Editing a minibinder against an AraC/XylS-type helix-turn-helix protein

The starting design is a 68-residue minibinder that rests three helices against its target, an HTH araC/xylS-type domain-containing protein. All structures and outcomes described here are computed predictions about the interface, and none is measured.

Target sequence: MTHDTTAPGRTPQQRLARLIGGQIDHSGDCVTAIPGLYFFRREVPAPPSVCMVEPSIVLVAQGAKQLWVGGEAFPYDTSRFLATSLDLPANSEVITASLERPCLGLAFKLDQRMLAELTAQGSLLPPRERAPGKSVGLGTVTPALLASFLRLVELLEEPEAIPVLAPLIQREIHYRLLMSDQSARLRQIASVDGQGHRIARAIDWLKLNYMLQLRVDELAARVQMSTPTFHHHFRQLTTMSPLQYQKWLRLAEAKRLMMNEHLDVSSAAFKVGYESPSQFSREYSRLFGVPPKRDIAQMRELAGGSAEGVLS

Starting design: SIAEYFYQRYSKEHKKGLISDKAWKVFKKKFKNFLKNHKDFDDDDDDGIFLFFIFLFFFSDFLLRRRR

Predicted starting complex, target first:
């Protein structure tokens, strides 16, 4: 036996880290040629910062990260992957990273139609868990799952094979996820008749229509749920009420408009759905203790010279 | 508490030089004002947690130095 699977640089985790590191050579995120596959590199630890996570798997090949959803922390490293089944406001933290050993990993976007198709064909396994509560959780990185991701990443060295082979490997990854300890969470969004899929549809509506007046009873009806059931499941899965989720979307867009596109307070307020700049300023002041024009000016002063985009 | 954890993480990165002294001073002042304005905040209050994350939302992009 000429191979030593315990040698440094030959473990599947180390090989994956080497491949990712070869594709991204400085801190940031990298879109790959494989649809729905993204790499990240972080060269320093970072305290929690705001983000929106999408339905995805995040797998760390080197280092460690942590996601905060509501008041709960979800640490993940080379042994545990992060699974999210809904679009979630969150705070992301970099725990273990250095210039010498950066945090390296991938994000793999879940394909709801593929989950639905596989669940319909292979409903052979009962869910290990009942409904998982939150739409975020940690899964165990098994050798088979890791091997599947490694084969997917290796296709970047064979670009001609990507259109043919990537869909097959992506299907395998979805199958293995449905057979994993995260199966129940993923099955929540796979069944079109499931409560998780109905909440996902409500979130899709909110993301497109946050600027409109939200009537929760109308949104619940749109997704075929009673109002009490809708409130319960929406908060259970997202840690937020529907109104809080809308407020988050409005404030995120208003900040982007004012900070990155330099809209004045009045224009940003109208764009995100406030009836008047006065209404926006009152809500802003209630939340943050200062008027928005003054607060944005202060934040611009602190950000002077920052090259950080909104991509992150 | 979650607020204490987040404060200590920002403090740690400031001590490492990843957050400027000017930005850190503003963060501390605003953090104290947040706690003062939300006296009933605790880890079991989902509405308080939401407000805390909204507070952090406007800070996190501006406080960190980046390495190239």
């Amino acid at each position: 036996m000429t191979h030593d699977t315990t040698a440094p640089g030959r473990t599947p985790q180390q090989r994956l880290a080497r491949l990712i590191g070869g594709q991204i050579d400085h801190s940031g995120d990298c879109v790959t040629a494989i649809p729905g596959l993204y790499f990240f590199r972080r060269e320093v630890p970072a305290p929690p910062s705001v983000c929106m996570v999408e339905p995805s798997i995040v797998l760390v090949a080197q280092g460690a990260k942590q996601l905060w959803v509501g008041g709960e922390a979800f640490p993940y490293d080379t042994s545990r992957f992060l699974a999210t089944s809904l679009d979630l406001p969150a705070n992301s933290e970099v725990i273990t990273a250095s210039l010498e050993r950066p945090c390296l990993g991938l994000a793999f976007k879940l394909d709801q139609r593929m989950l639905a198709e596989l669940t319909a064909q292979g409903s052979l396994l009962p869910p290990r868990e009942r409904a998982p509560g939150k739409s975020v959780g940690l899964g165990t990185v098994t050798p088979a799952l890791l091997a599947s991701f490694l084969r997917l990443v290796e296709l970047l060295e064979e670009p001609e094979a990507i259109p043919v082979l990537a869909p097959l490997i992506q299907r395998e990854i979805h199958y293995r996820l449905l057979m994993s300890d995260q199966s129940a969470r993923l099955r929540q969004i796979a069944s079109v008749d499931g409560q998780g899929h109905r909440i996902a549809r409500a979130i899709d509506w909110l993301k497109l229509n946050y600027m409109l007046q939200l009537r929760v009873d109308e949104l619940a009806a749109r997704v075929q749920m009673s109002t009490p059931t809708f409130h319960h499941h929406f908060r259970q899965l997202t840690t937020m009420s529907p109104l809080q989720y809308q407020k988050w979307l409005r404030l995120a867009e208003a900040k982007r408009l004012m900070m990155n596109e330099h809209l004045d307070v009045s224009s940003a307020a109208f764009k995100v759905g406030y009836e008047s700049p006065s209404q926006f300023s009152r809500e802003y002041s209630r939340l943050f203790g200062v008027p928005p024009k003054r607060d944005i000016a202060q934040m611009r002063e602190l950000a002077g010279g920052s090259a950080e985009g909104v991509l992150s | 508490s979650i607020a204490e954890y987040f404060y200590q993480r920002y403090s740690k990165e400031h001590k490492k030089g990843l957050i400027s002294d000017k930005a850190w001073k503003v963060f501390k002042k605003k953090f104290k004002n947040f706690l003062k304005n939300h006296k009933d905040f605790d880890d079991d209050d989902d509405d308080g947690i939401f407000l805390f994350f909204i507070f952090l939302f406007f800070f996190s992009d501006f406080l960190l130095r980046r390495r190239r």

Binder helix 1 lies along target P45, P47, P48 and W68, with binder R9 forming a salt bridge to target E93. Helix 2 reaches target D295, Q298 and L302. Helix 3 lays binder F50, I54, F57 and F58 on a largely hydrophobic surface that includes target W248, L251 and F288, while binder D47 and D61 pair with target R235 and K255. Each mutant is made from, and compared with, the best design so far, called the parent sequence. All edits are in the binder.

When L56I is introduced into the starting design, predicted binding improves. Neither leucine nor isoleucine at this helix 3 position keeps a lasting contact with the target, so the effect is presumably indirect, with the beta-branched side chain perhaps changing how the binder packs internally. The binder moves: its F34 now meets target L287 and its N37 hydrogen-bonds to target R286, while its I2 leaves target W68 and G71. L56I is carried forward.

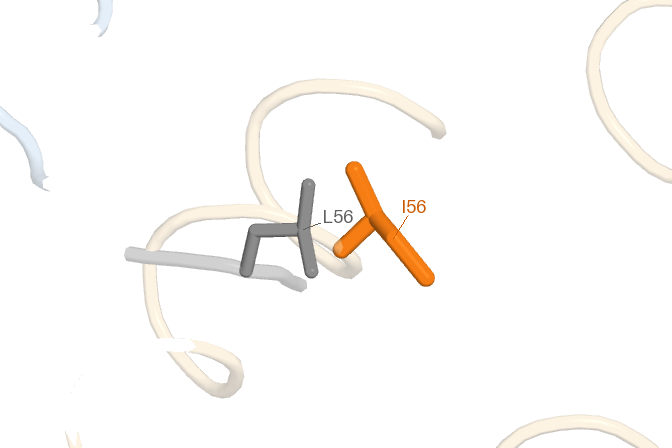
L56I, with the old side chain in gray and the new one in orange; target residues, blue in these close-ups, are too distant to appear here. Only one of the repeated predictions is pictured each time, with dashes for its possible hydrogen bonds; the text goes by what most predictions agree on, which may be fewer bonds.

What K30L and H38Y do together is sharply reduce predicted binding. In the parent sequence, K30 on helix 2 forms a salt bridge with target D295, and the loop residue H38 leans on target R286. The mutant cannot be placed reliably on the target, so its contacts are unknown. Losing the charge pair is a plausible cause, but this mutant cannot separate the two edits. Both are dropped.

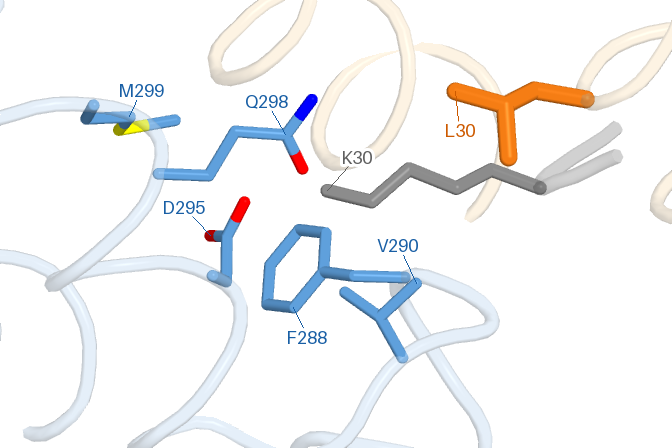
K30L beside target F288, V290, D295, Q298 and M299.

S60Q is probably indistinguishable from the parent sequence in predicted binding. The serine, on helix 3, hydrogen-bonds to the backbone of target P48. The longer glutamine bonds to the backbone of target V50 instead, and lies against S49 and V50. As the pose adjusts, binder Y5 gains contact with target E93 and binder N37 lets go of target R286. These exchanges seem to cancel, and S60 stays.

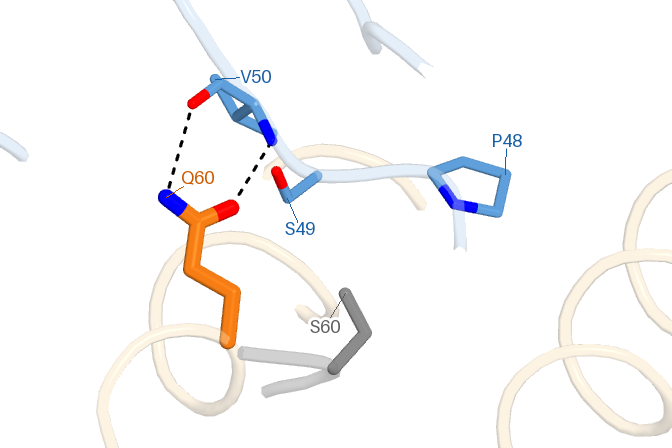
S60Q beside target P48, S49 and V50.

Checked in silico, A23N looks like a large downgrade. Both alanine and asparagine at this helix 2 position touch target L302, but a polar amide is a poorer partner for leucine, and asparagine is less suited to a helix. Either could contribute. Binder K22 also loses its salt bridge to target E301, and binder N37 loses contacts with target R286. The parent sequence keeps A23.

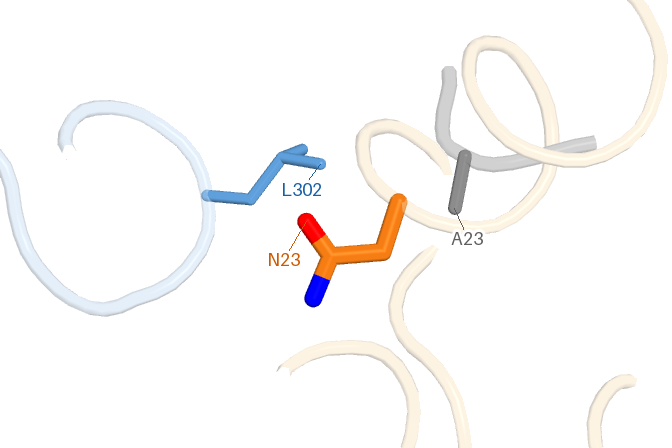
A23N beside target L302.

When R65S is introduced into the parent sequence, modelled binding improves. The arginine, near the end of helix 3, has no persistent partner on the target, and the serine only grazes target S306, E308 and G309. Elsewhere, binder I54 loses contact with target L287. The contacts do not explain the gain. R65S joins L56I in the parent sequence.

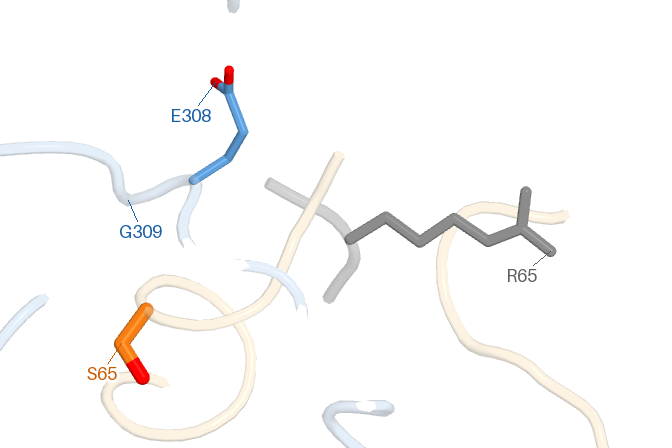
R65S near target E308 and G309, with the old binder laid onto the new pose.

What F50Y does, basically, is cut predicted binding by a wide margin. The helix 3 phenylalanine sits against target Q244 and K247. Tyrosine trades K247 for target M240 and hydrogen-bonds to the backbone of Q244. Meanwhile, the salt bridge from binder D46 to target R235 disappears, as does the bond from binder S60 to target P48. Accommodating the hydroxyl may cost more than its new hydrogen bond returns. F50 stays.

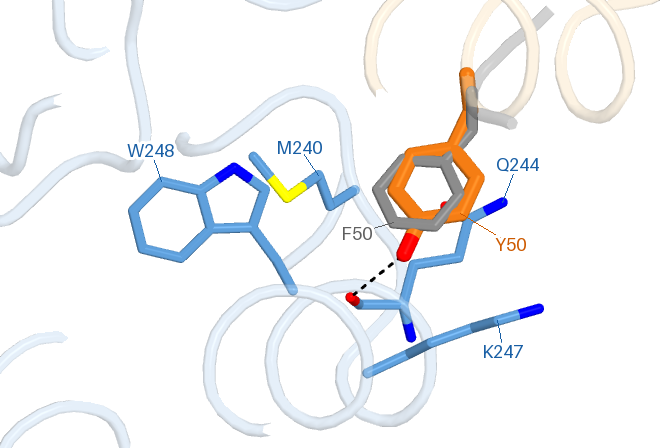
F50Y among target M240, Q244, K247 and W248.

F57S is probably far looser than the parent sequence, going by the prediction. In the parent's current pose, this helix 3 ring lies against target P48, W68 and N91, whereas the serine touches only target V50. The binder shifts, and its K30, N33 and N37 lose contacts with target F288, G289 and R286, respectively. A small polar side chain likely cannot replace the nonpolar surface that the ring buries. The edit is discarded.

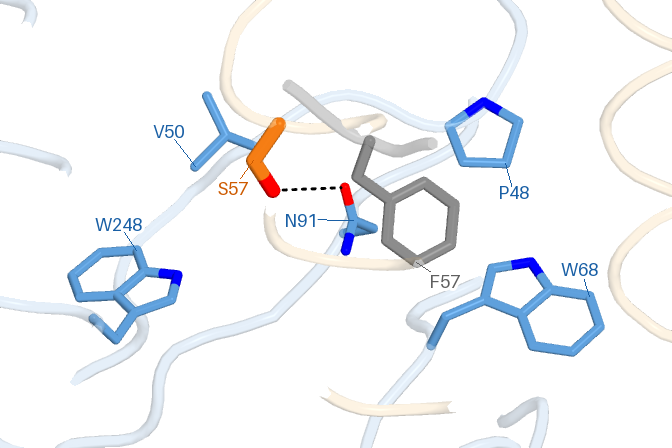
F57S with target P48, V50, W68, N91 and W248.

In silico, the pair D46T and L64P looks like a major downgrade. At one end of helix 3, threonine gives up the aspartate's salt bridge and merely brushes target R235 and T239. At the other, proline loses the leucine's packing against target P47 and S49, and may distort the helix because it has no backbone amide hydrogen to donate. The pose changes too. Either edit could be responsible, and neither is kept.

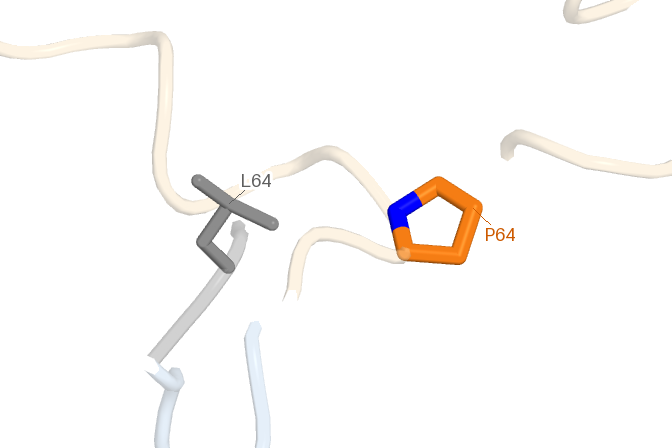
L64P, with the old binder laid onto the new pose and no target residue near enough to draw.

When F57Q is introduced, predicted binding is greatly weakened. The binder repositions, and the ring's contacts with target P48, W68 and N91 give way to glutamine contacts with target V50, W248 and A252. Glutamine is long enough to reach this hydrophobic patch, but its amide shows no hydrogen bond to the target there. Together with F57S, this suggests that polar side chains suit the position poorly. The parent sequence is unchanged.

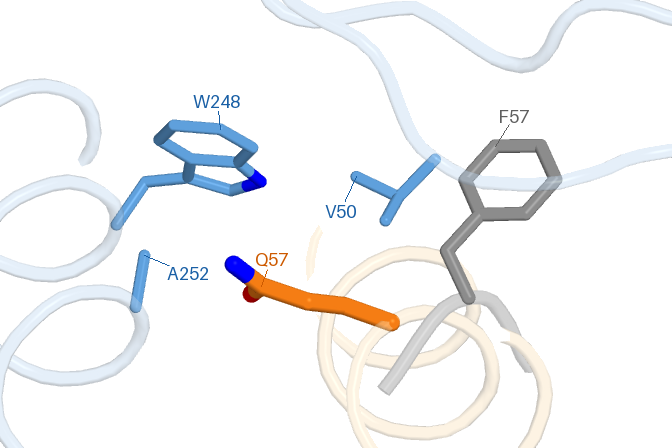
F57Q with target V50, W248 and A252, the old binder laid onto the new pose.

What H38W and L64A do together is reduce modelled binding. The loop histidine rests on target R286, while the bulkier tryptophan finds no stable partner. Alanine on helix 3 still meets target P47 and S49, though with less surface to offer than leucine. Binder F41 picks up target R286, but binder K30, N33 and N37 lose contacts along that stretch of the target. The blame cannot be divided between the edits, and both are set aside.

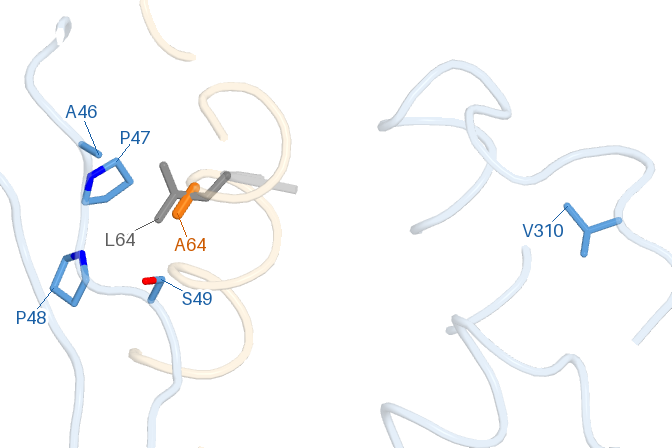
L64A near target A46, P47, P48, S49 and V310.

F53Y is probably much looser than the parent sequence, as modelled. The helix 3 phenylalanine lies on target G71, and tyrosine replaces that packing with a hydrogen bond to the G71 backbone. The binder moves, and its helix 2 loses contacts with target F288, G289 and L302. Glycine lets a ring approach the backbone closely, so an added hydroxyl may fit only if the binder is displaced. F53 stays.

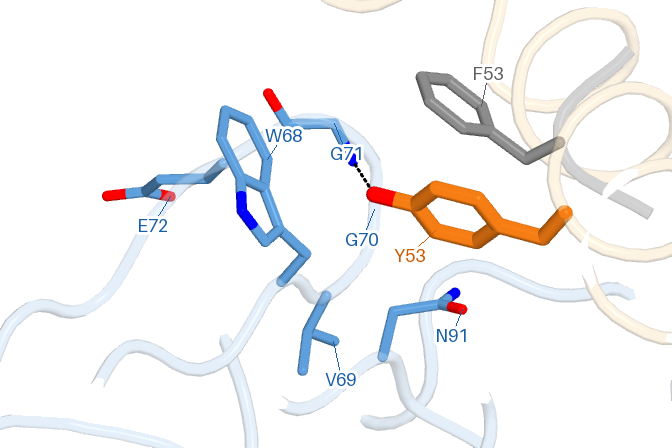
F53Y beside target W68, V69, G70, G71, E72 and N91.

Checked in silico on its own, K30L looks like a steep downgrade. The helix 2 lysine lays its chain on target F288 and V290 and pairs its charged tip with target D295. Leucine retains only V290, and in the altered pose binder N33 and N37 lose their hydrogen bonds to target G289 and R286. The site appears to reward both reach and positive charge, and K30L evidently does harm without H38Y. K30 is retained.

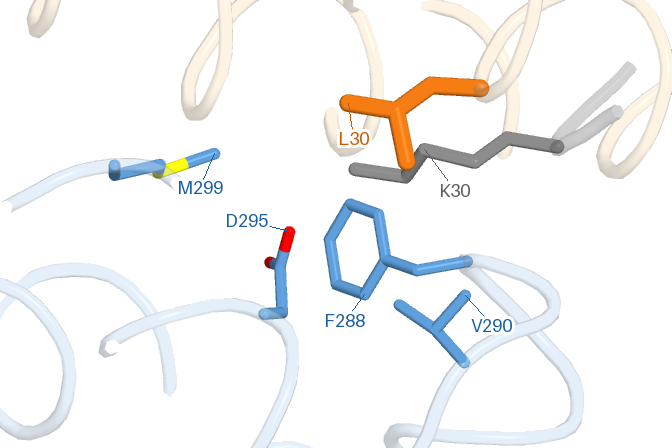
K30L with target F288, V290, D295 and M299.

When F34D and F57L are introduced together, predicted binding is severely weakened. In the parent sequence, F34 on helix 2 covers target L287, and F57 on helix 3 meets target P48, W68 and N91. No dependable bound arrangement emerges for the mutant. Putting a charged aspartate beside a leucine is a plausible problem, but this pair alone cannot show which edit matters. The mutant is dropped.

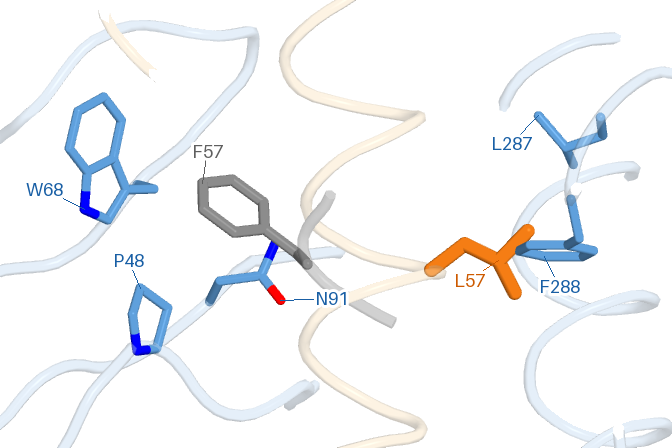
F57L with target P48, W68, N91, L287 and F288, the mutant laid onto the earlier design's pose.

What V26F and F57L do together is boost predicted binding. On helix 2, phenylalanine keeps the valine's contacts with target Q298 and L302 and adds M299. The binder resettles, and its position 57 moves from target P48, W68 and N91 to target V50, W248, L251 and A252, much the same patch that glutamine reaches, now met by a nonpolar side chain. Binder I2 also returns to target W68 and G71. Better hydrophobic packing at either edited site could explain the gain, as neither edit is tested alone. Since leucine is tolerated here, F34D becomes the likelier culprit in the previous mutant. V26F and F57L are both kept.

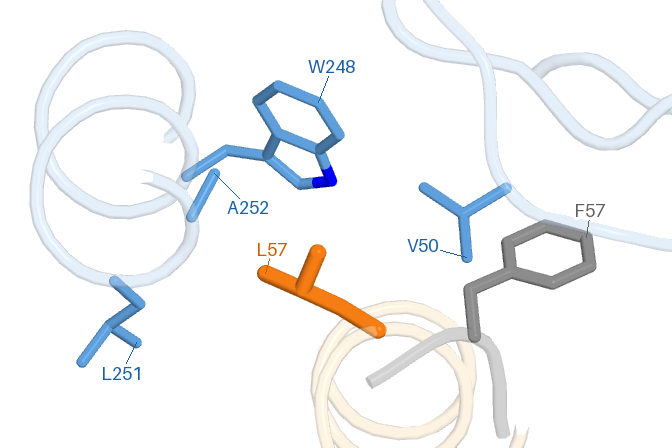
F57L with target V50, W248, L251 and A252, the old binder laid onto the new pose.

The best design overall carries V26F, L56I, F57L and R65S. It is predicted to bind far better than the starting design, and its interface is modelled with confidence.

Final design: SIAEYFYQRYSKEHKKGLISDKAWKFFKKKFKNFLKNHKDFDDDDDDGIFLFFIFILFFSDFLLSRRR

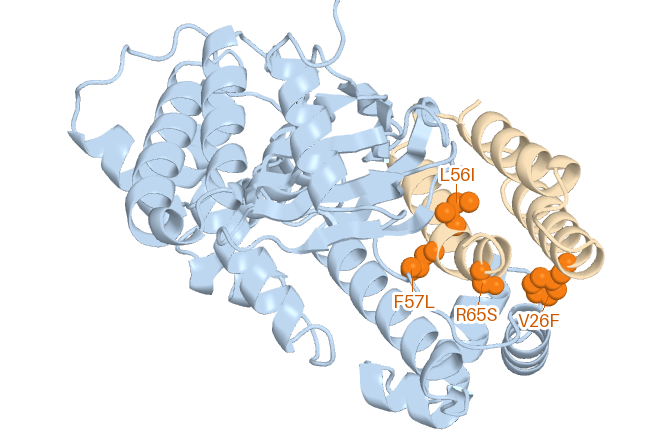
The whole final complex, with the target in pale blue, the binder in pale orange and the side chains that differ from the start as orange spheres.

Against this target, the predictions favor a hydrophobic face on binder helix 3. They prefer phenylalanine to tyrosine at positions 50 and 53, and a sizeable nonpolar residue at 57, which joins binder I54 and F58 in covering the surface around target W248, L251 and F288. Charge pairs border this face: binder D46 and D47 with target R235, binder D61 with target K255, and binder K30, the only one edited alone, with target D295. On helix 2, the favored combination is a small A23 with an aromatic F26, though the latter is supported only alongside L57. Binder I56 and S65 help for reasons their own contacts do not reveal. Helix 1 covers target P47, P48, W68 and E93, but is never edited, and its contacts with W68 return in better and worse mutants alike.

The predictions argue against replacing binder K30 with leucine, placing polar side chains at 23 or 57, and accepting a new hydrogen bond at the expense of existing packing. More tentatively, because the evidence comes from paired edits, they also disfavor a charge at 34, larger rings at 38, loss of the acid at 46, and proline or alanine at 64.